Substitutions in a minibinder against acetyltransferase NSI

The binder covered a strand and loop near the N-terminus of the gammaproteobacterial acetyltransferase NSI, where hydrophobic side chains and exposed backbone lay among charged residues. Every structure and every effect on binding described here was computed, not measured.

Target sequence: MKPTNYVIIDVAPTAKEFIALRCEVDWDRIDLDVAHRSLDNSLFQVSVRDNKKLIGMARVVGDGFMYFYIQDVVVTPEYQGQGIGRMLMNRVERYLSKACQVGSTVGLLAAQGKEAFYRSYGYIERDGTHLGKGMCRFVREQP

Starting binder, 73 residues: MSNAEMHEKAREALKDDGELARGISLLFELLAEAEEEGDVEGARFYRKNIRRQLEKPYDAGNEAVLPVVEALQ

Each mutant was built from and compared with the incumbent, the best design so far. Substitutions always refer to the binder.

The first mutant was p.Leu27Tyr + p.Phe45Gln. Leu27, in helix 2, lay against target Ile9 and Val11, and Phe45, in helix 3, against target Val11, Pro13 and Thr14. According to the prediction, the pair made the binder no better or worse at holding the target, and the incumbent stayed. Tyr27 added a hydrogen bond to target Arg49, while Gln45 gave up target Val11 and Pro13 but bonded to the backbone of Ala15. Gains and losses may have cancelled.

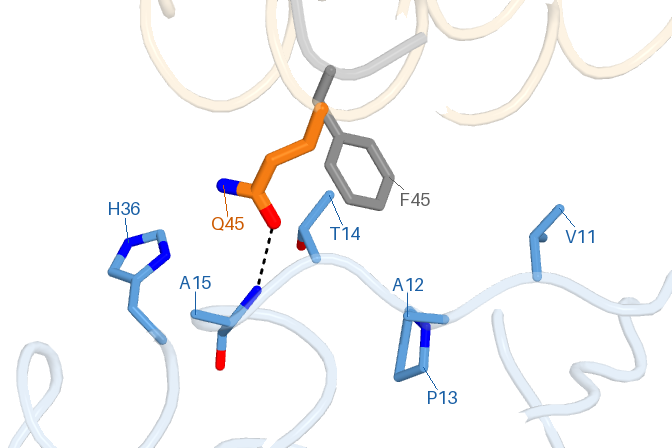
Close-up of p.Phe45Gln near target Val11 to Ala15, with the old side chain gray, the new one orange and target residues blue. Each close-up shows one of several predicted models, with close polar atoms joined by dashes; the text follows the consensus of the predictions, so the two can differ.

In p.Phe45Lys + p.Asn49Leu, the same phenylalanine changed along with Asn49, which rested on target Val11. When these entered the incumbent, predicted binding fell sharply. No reliable pose emerged, so the cause could not be traced.

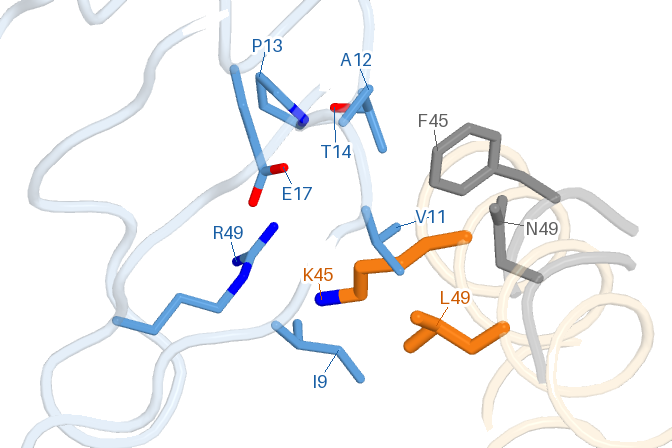
The p.Phe45Lys + p.Asn49Leu mutant laid onto the incumbent's pose near target Val11, Pro13 and Thr14.

Next came p.Tyr46Glu + p.Asn49Leu, again replacing the asparagine on target Val11; Tyr46 only grazed target Thr14, Glu17 and Arg49. The pair seemed to hurt modelled binding badly, and the binder could not be placed with confidence. Leu49, shared with the previous mutant, was a plausible but unproven cause.

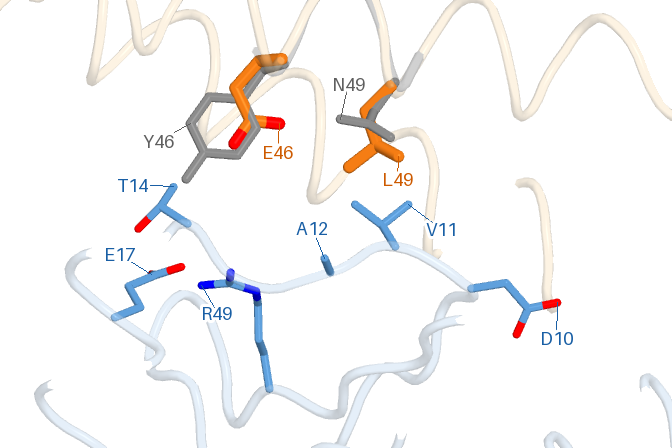
The p.Tyr46Glu + p.Asn49Leu mutant laid onto the incumbent's pose near target Val11, Thr14 and Glu17.

In p.Glu33Asp + p.Gln53Asp, Glu33 had barely reached target Lys52, while Gln53 had covered target Ile9 and Val11 and hydrogen-bonded to the Asp10 backbone. The mutant showed reduced predicted binding. Asp33 formed a salt bridge with target Lys52, but Asp53 made no lasting contact, probably being too short and poorly suited to a hydrophobic patch beside an acid.

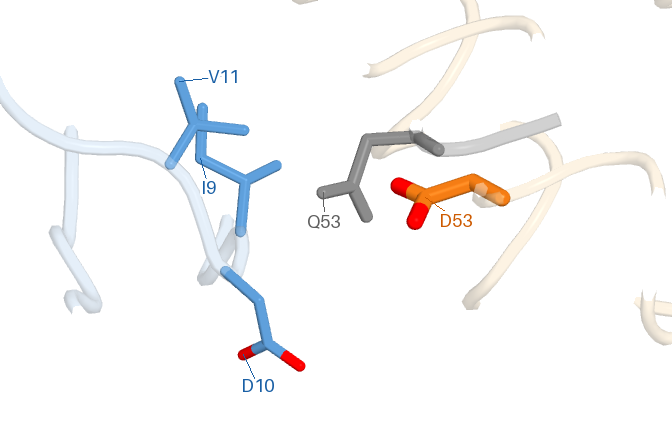
Close-up of p.Gln53Asp with target Ile9, Asp10 and Val11.

The mutant p.Leu30Val + p.Gln53Glu + p.Lys56Tyr changed that glutamine, the leucine against target Arg49 and Lys52, and the lysine paired with target Asp10. Of incumbent and mutant, the incumbent was by far the better predicted binder. The pose was uncertain, but removing a positive charge and adding a negative one near target Asp10 was a likely liability.

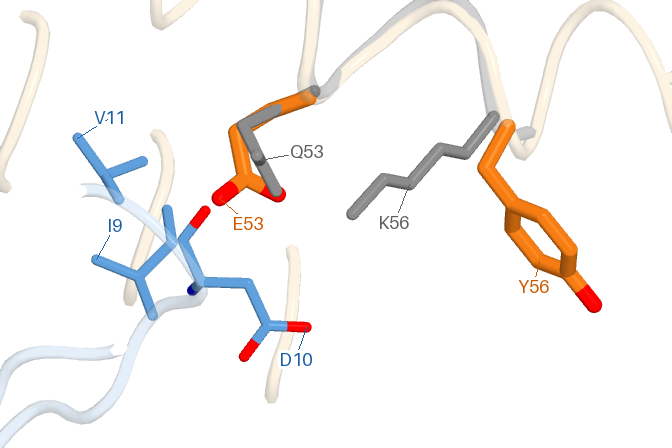
The p.Gln53Glu and p.Lys56Tyr substitutions laid onto the incumbent's pose near target Ile9, Asp10 and Val11.

In p.Gly18Pro + p.Phe45Tyr + p.Tyr46Trp, Gly18 had no steady contact, Phe45 lay on the target loop and Tyr46 skimmed it. According to the prediction, the mutant held the target better, and it became the incumbent. Tyr45 hydrogen-bonded to the backbone of target Ala12 and Pro13, it and Trp46 both pressed on target Thr14, and Pro18 remained out of contact. Rings able to donate hydrogen bonds may suit this loop, though no substitution could be credited alone.

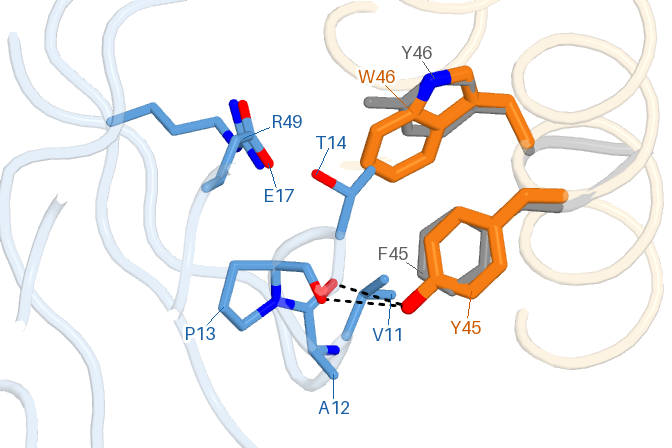
Close-up of p.Phe45Tyr and p.Tyr46Trp with target Val11 to Thr14.

Then p.Glu19Trp + p.Gln53Leu replaced the glutamate paired with target Arg91 and the glutamine over target Ile9 and Val11. With these introduced, computed binding declined. Trp19 only brushed target Ile8. Leu53 kept the packing, and binder Arg52 took over hydrogen bonding to the target Asp10 backbone, so the lost salt bridge seemed the likelier cost.

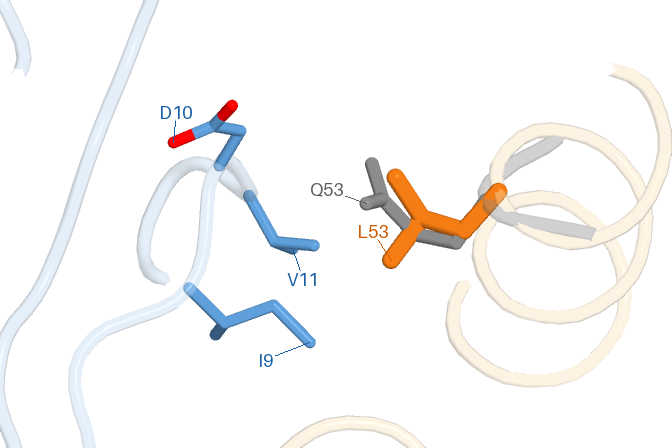
Close-up of p.Gln53Leu with target Ile9, Asp10 and Val11.

In p.Arg22Phe + p.Leu27Ile, Arg22 had lightly touched target Tyr6 and Val7, and Leu27 had sat on target Ile9 and Val11. The pair seemed to hurt predicted binding severely. With no dependable pose, contacts offered no explanation.

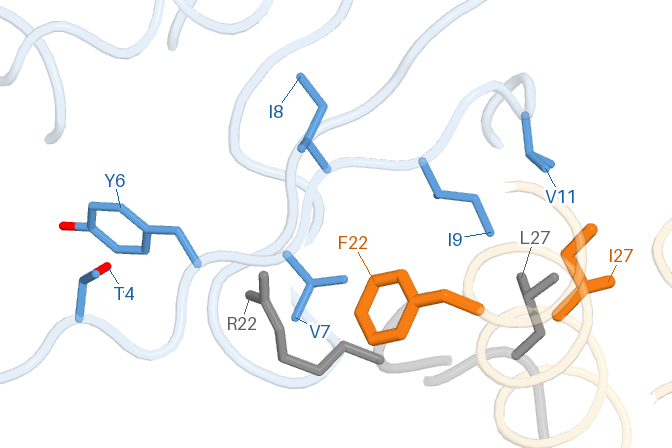
Close-up of p.Arg22Phe and p.Leu27Ile with target Tyr6, Val7, Ile9 and Val11.

The mutant p.Glu19Asp + p.Leu30Thr shortened the partner of target Arg91 and the side chain against target Arg49 and Lys52. It showed greatly reduced binding in the model, without a trustworthy pose. Both positions may need their reach, and threonine, like valine earlier, is less comfortable in a helix than leucine.

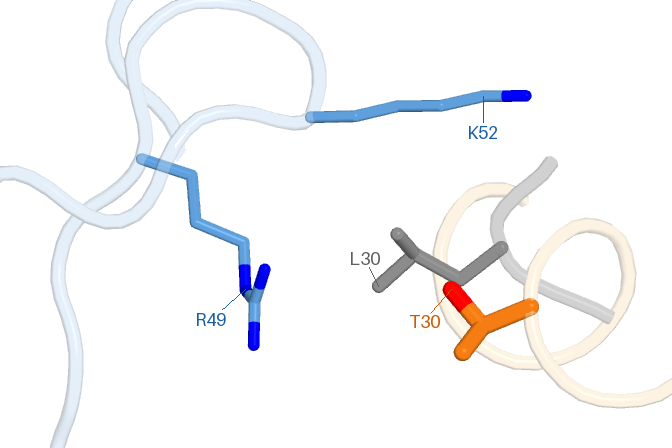
Close-up of p.Leu30Thr with target Arg49 and Lys52.

In p.Glu33Pro + p.Gln53Ser, Glu33 had by now formed a salt bridge with target Lys52, and Gln53 still spanned target Ile9 to Val11. Of the two designs, the incumbent was predicted to bind better. Both new residues scarcely reached those partners, and proline may also have strained helix 2.

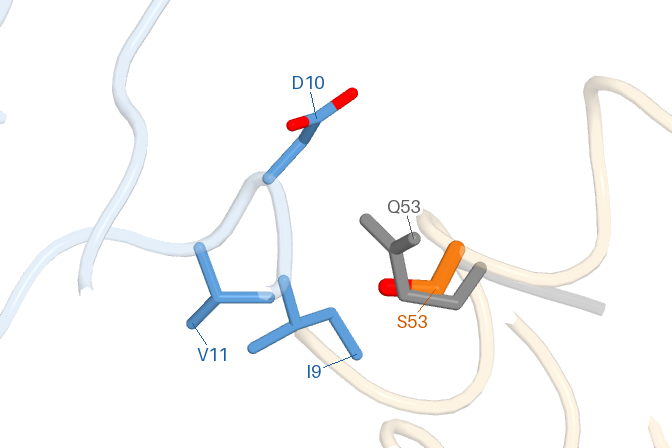
Close-up of p.Gln53Ser with target Ile9, Asp10 and Val11.

Next, p.Arg22Tyr + p.Tyr45Thr replaced the arginine skimming target Tyr6 and Val7 and the tyrosine bonded to the target loop. According to the prediction, this made the binder worse at holding the target. Tyr22 settled on target Val7, and Thr45 kept target Thr14 but lost the backbone bonds, probably for lack of length. New contacts elsewhere apparently did not compensate.

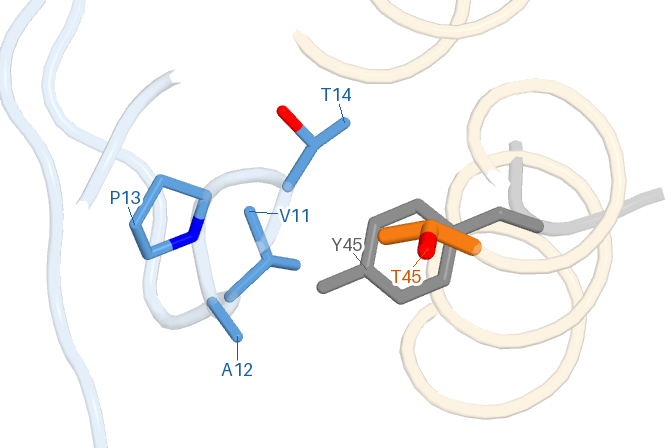
Close-up of p.Tyr45Thr with target Val11 to Thr14.

In p.Trp46Tyr + p.Gln53Glu, Trp46 had rested on target Thr14 and Gln53 had bonded to the target Asp10 backbone. When both were introduced, predicted binding declined. Tyr46 retained its contact, whereas Glu53 lost the hydrogen bond and brought its charge close to target Asp10, suggesting repulsion.

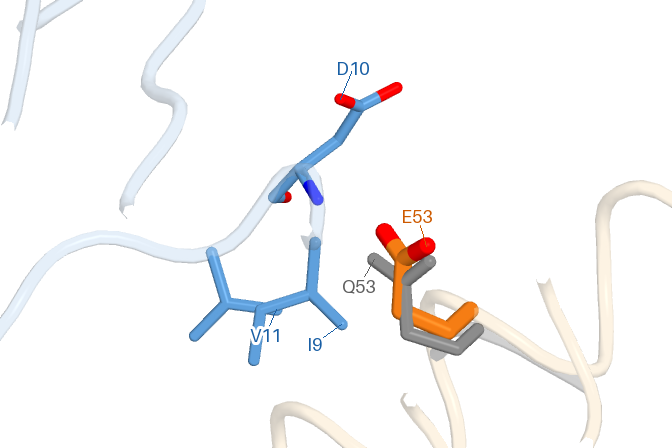
Close-up of p.Gln53Glu with target Ile9, Asp10 and Val11.

The mutant p.Trp46Asn + p.Asn49Phe changed the residues on target Thr14 and Val11, respectively. It seemed to hurt computed binding greatly, and no convincing pose was found. As with leucine, a bulky hydrophobe at binder position 49 may have fitted poorly, though removing the tryptophan could also have mattered.

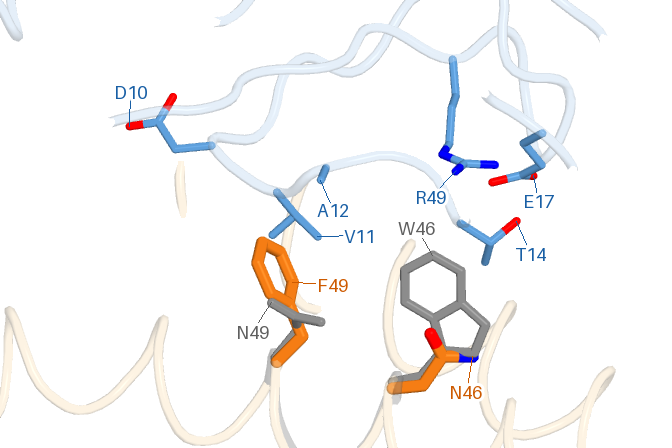
Close-up of p.Trp46Asn + p.Asn49Phe laid onto the incumbent's pose near target Val11, Ala12 and Thr14.

In p.Tyr45His + p.Gln53Leu, Tyr45 had bonded to the backbone of target Ala12 and Pro13, and Gln53 to that of target Asp10. The mutant showed improved predicted binding and became the incumbent. His45 kept its bonds while nestling against target Ala12 to Thr14, Leu53 covered target Ile9 to Val11, and binder Lys48 paired with target Asp40. Closer packing probably helped, and the result supported blaming Trp19 for the earlier decline with Leu53.

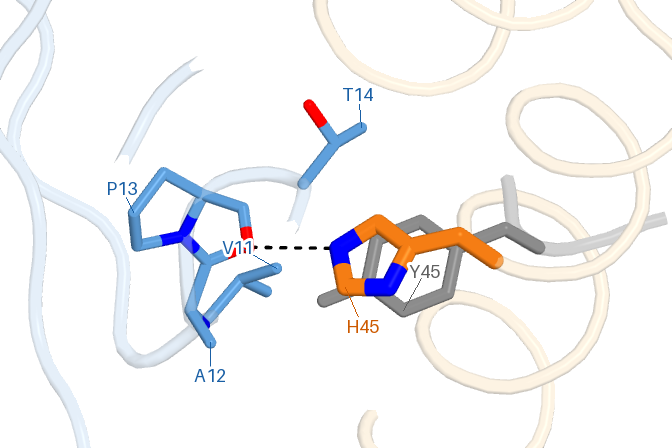
Close-up of p.Tyr45His with target Val11 to Thr14.

Then came p.Leu26Ala + p.Glu41His. Leu26 had lain against target Val7, Arg49 and Lys52, while Glu41 hardly touched target His36. Of the two designs, the better predicted binder was the incumbent. Ala26 barely reached target Val7 and His41 made no steady contact, so the missing leucine bulk was the likelier cause.

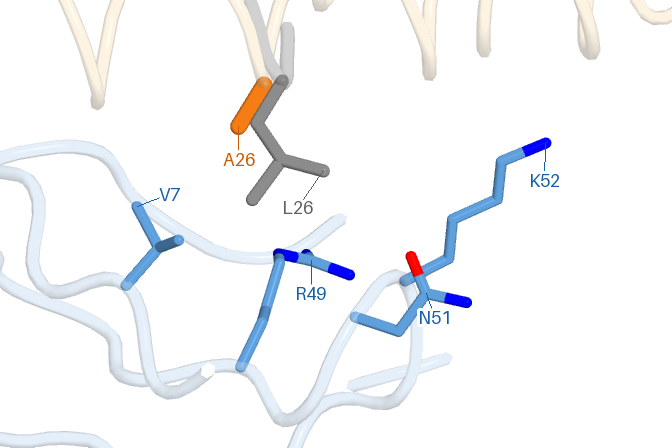
Close-up of p.Leu26Ala with target Val7, Arg49 and Lys52.

In p.Lys48Arg + p.Asn49Lys + p.Leu53Ser, the old residues had contacted target Asp40, Val11 and Ile9 to Val11, respectively. According to the prediction, the mutant held the target less well. Arg48 and Lys49 kept their partners, but Ser53 only grazed target Val11, and binder Arg52 lost its backbone bond to target Asp10. Serine again seemed too small.

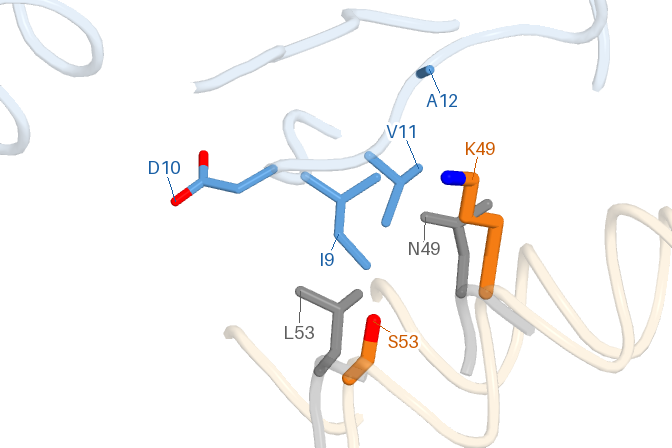
Close-up of p.Asn49Lys and p.Leu53Ser with target Ile9 to Ala12.

The mutant p.Pro57Ala + p.Tyr58Arg changed two helix 3 residues without steady target contacts. With these introduced, predicted binding improved, and the mutant became the incumbent. Neither new residue engaged the target, so contacts did not explain the gain; removing proline may have steadied the helix.

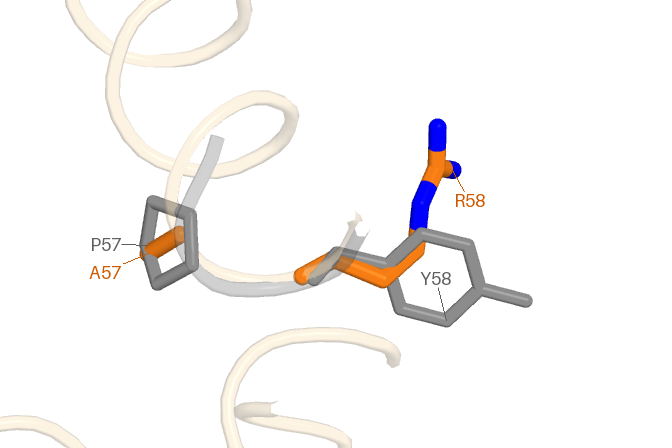
Close-up of p.Pro57Ala and p.Tyr58Arg, with no target residue near enough to be drawn.

The best design carried p.Gly18Pro + p.Phe45His + p.Tyr46Trp + p.Gln53Leu + p.Pro57Ala + p.Tyr58Arg. It was predicted to bind far better than the start, with a confidently modelled interface.

Final binder: MSNAEMHEKAREALKDDPELARGISLLFELLAEAEEEGDVEGARHWRKNIRRLLEKARDAGNEAVLPVVEALQ

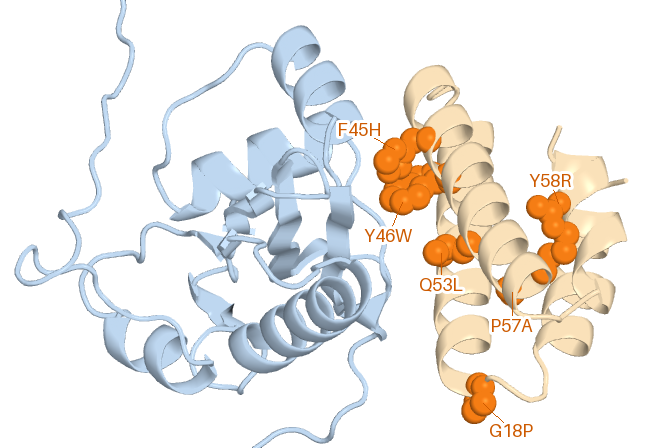
The final complex, with the target pale blue, the binder pale orange and side chains differing from the start as orange spheres.

Although no substitution was tested alone, the predictions favored leucine-sized hydrophobes at binder positions 27 and 53 over target Ile9 and Val11, and at 26 and 30 against target Arg49 and Lys52. They favored a hydrogen-bonding ring at 45, such as histidine, for the backbone of target Ala12 and Pro13, with tryptophan at 46 on target Thr14 and asparagine at 49 on target Val11. Around these, binder Glu19, Glu33 and Lys48 complemented target Arg91, Lys52 and Asp40, and binder Arg52 bonded to the target Asp10 backbone. The predictions argued against acids or serine at 53, bulky hydrophobes at 49, shortening the interface leucines and replacing Glu19.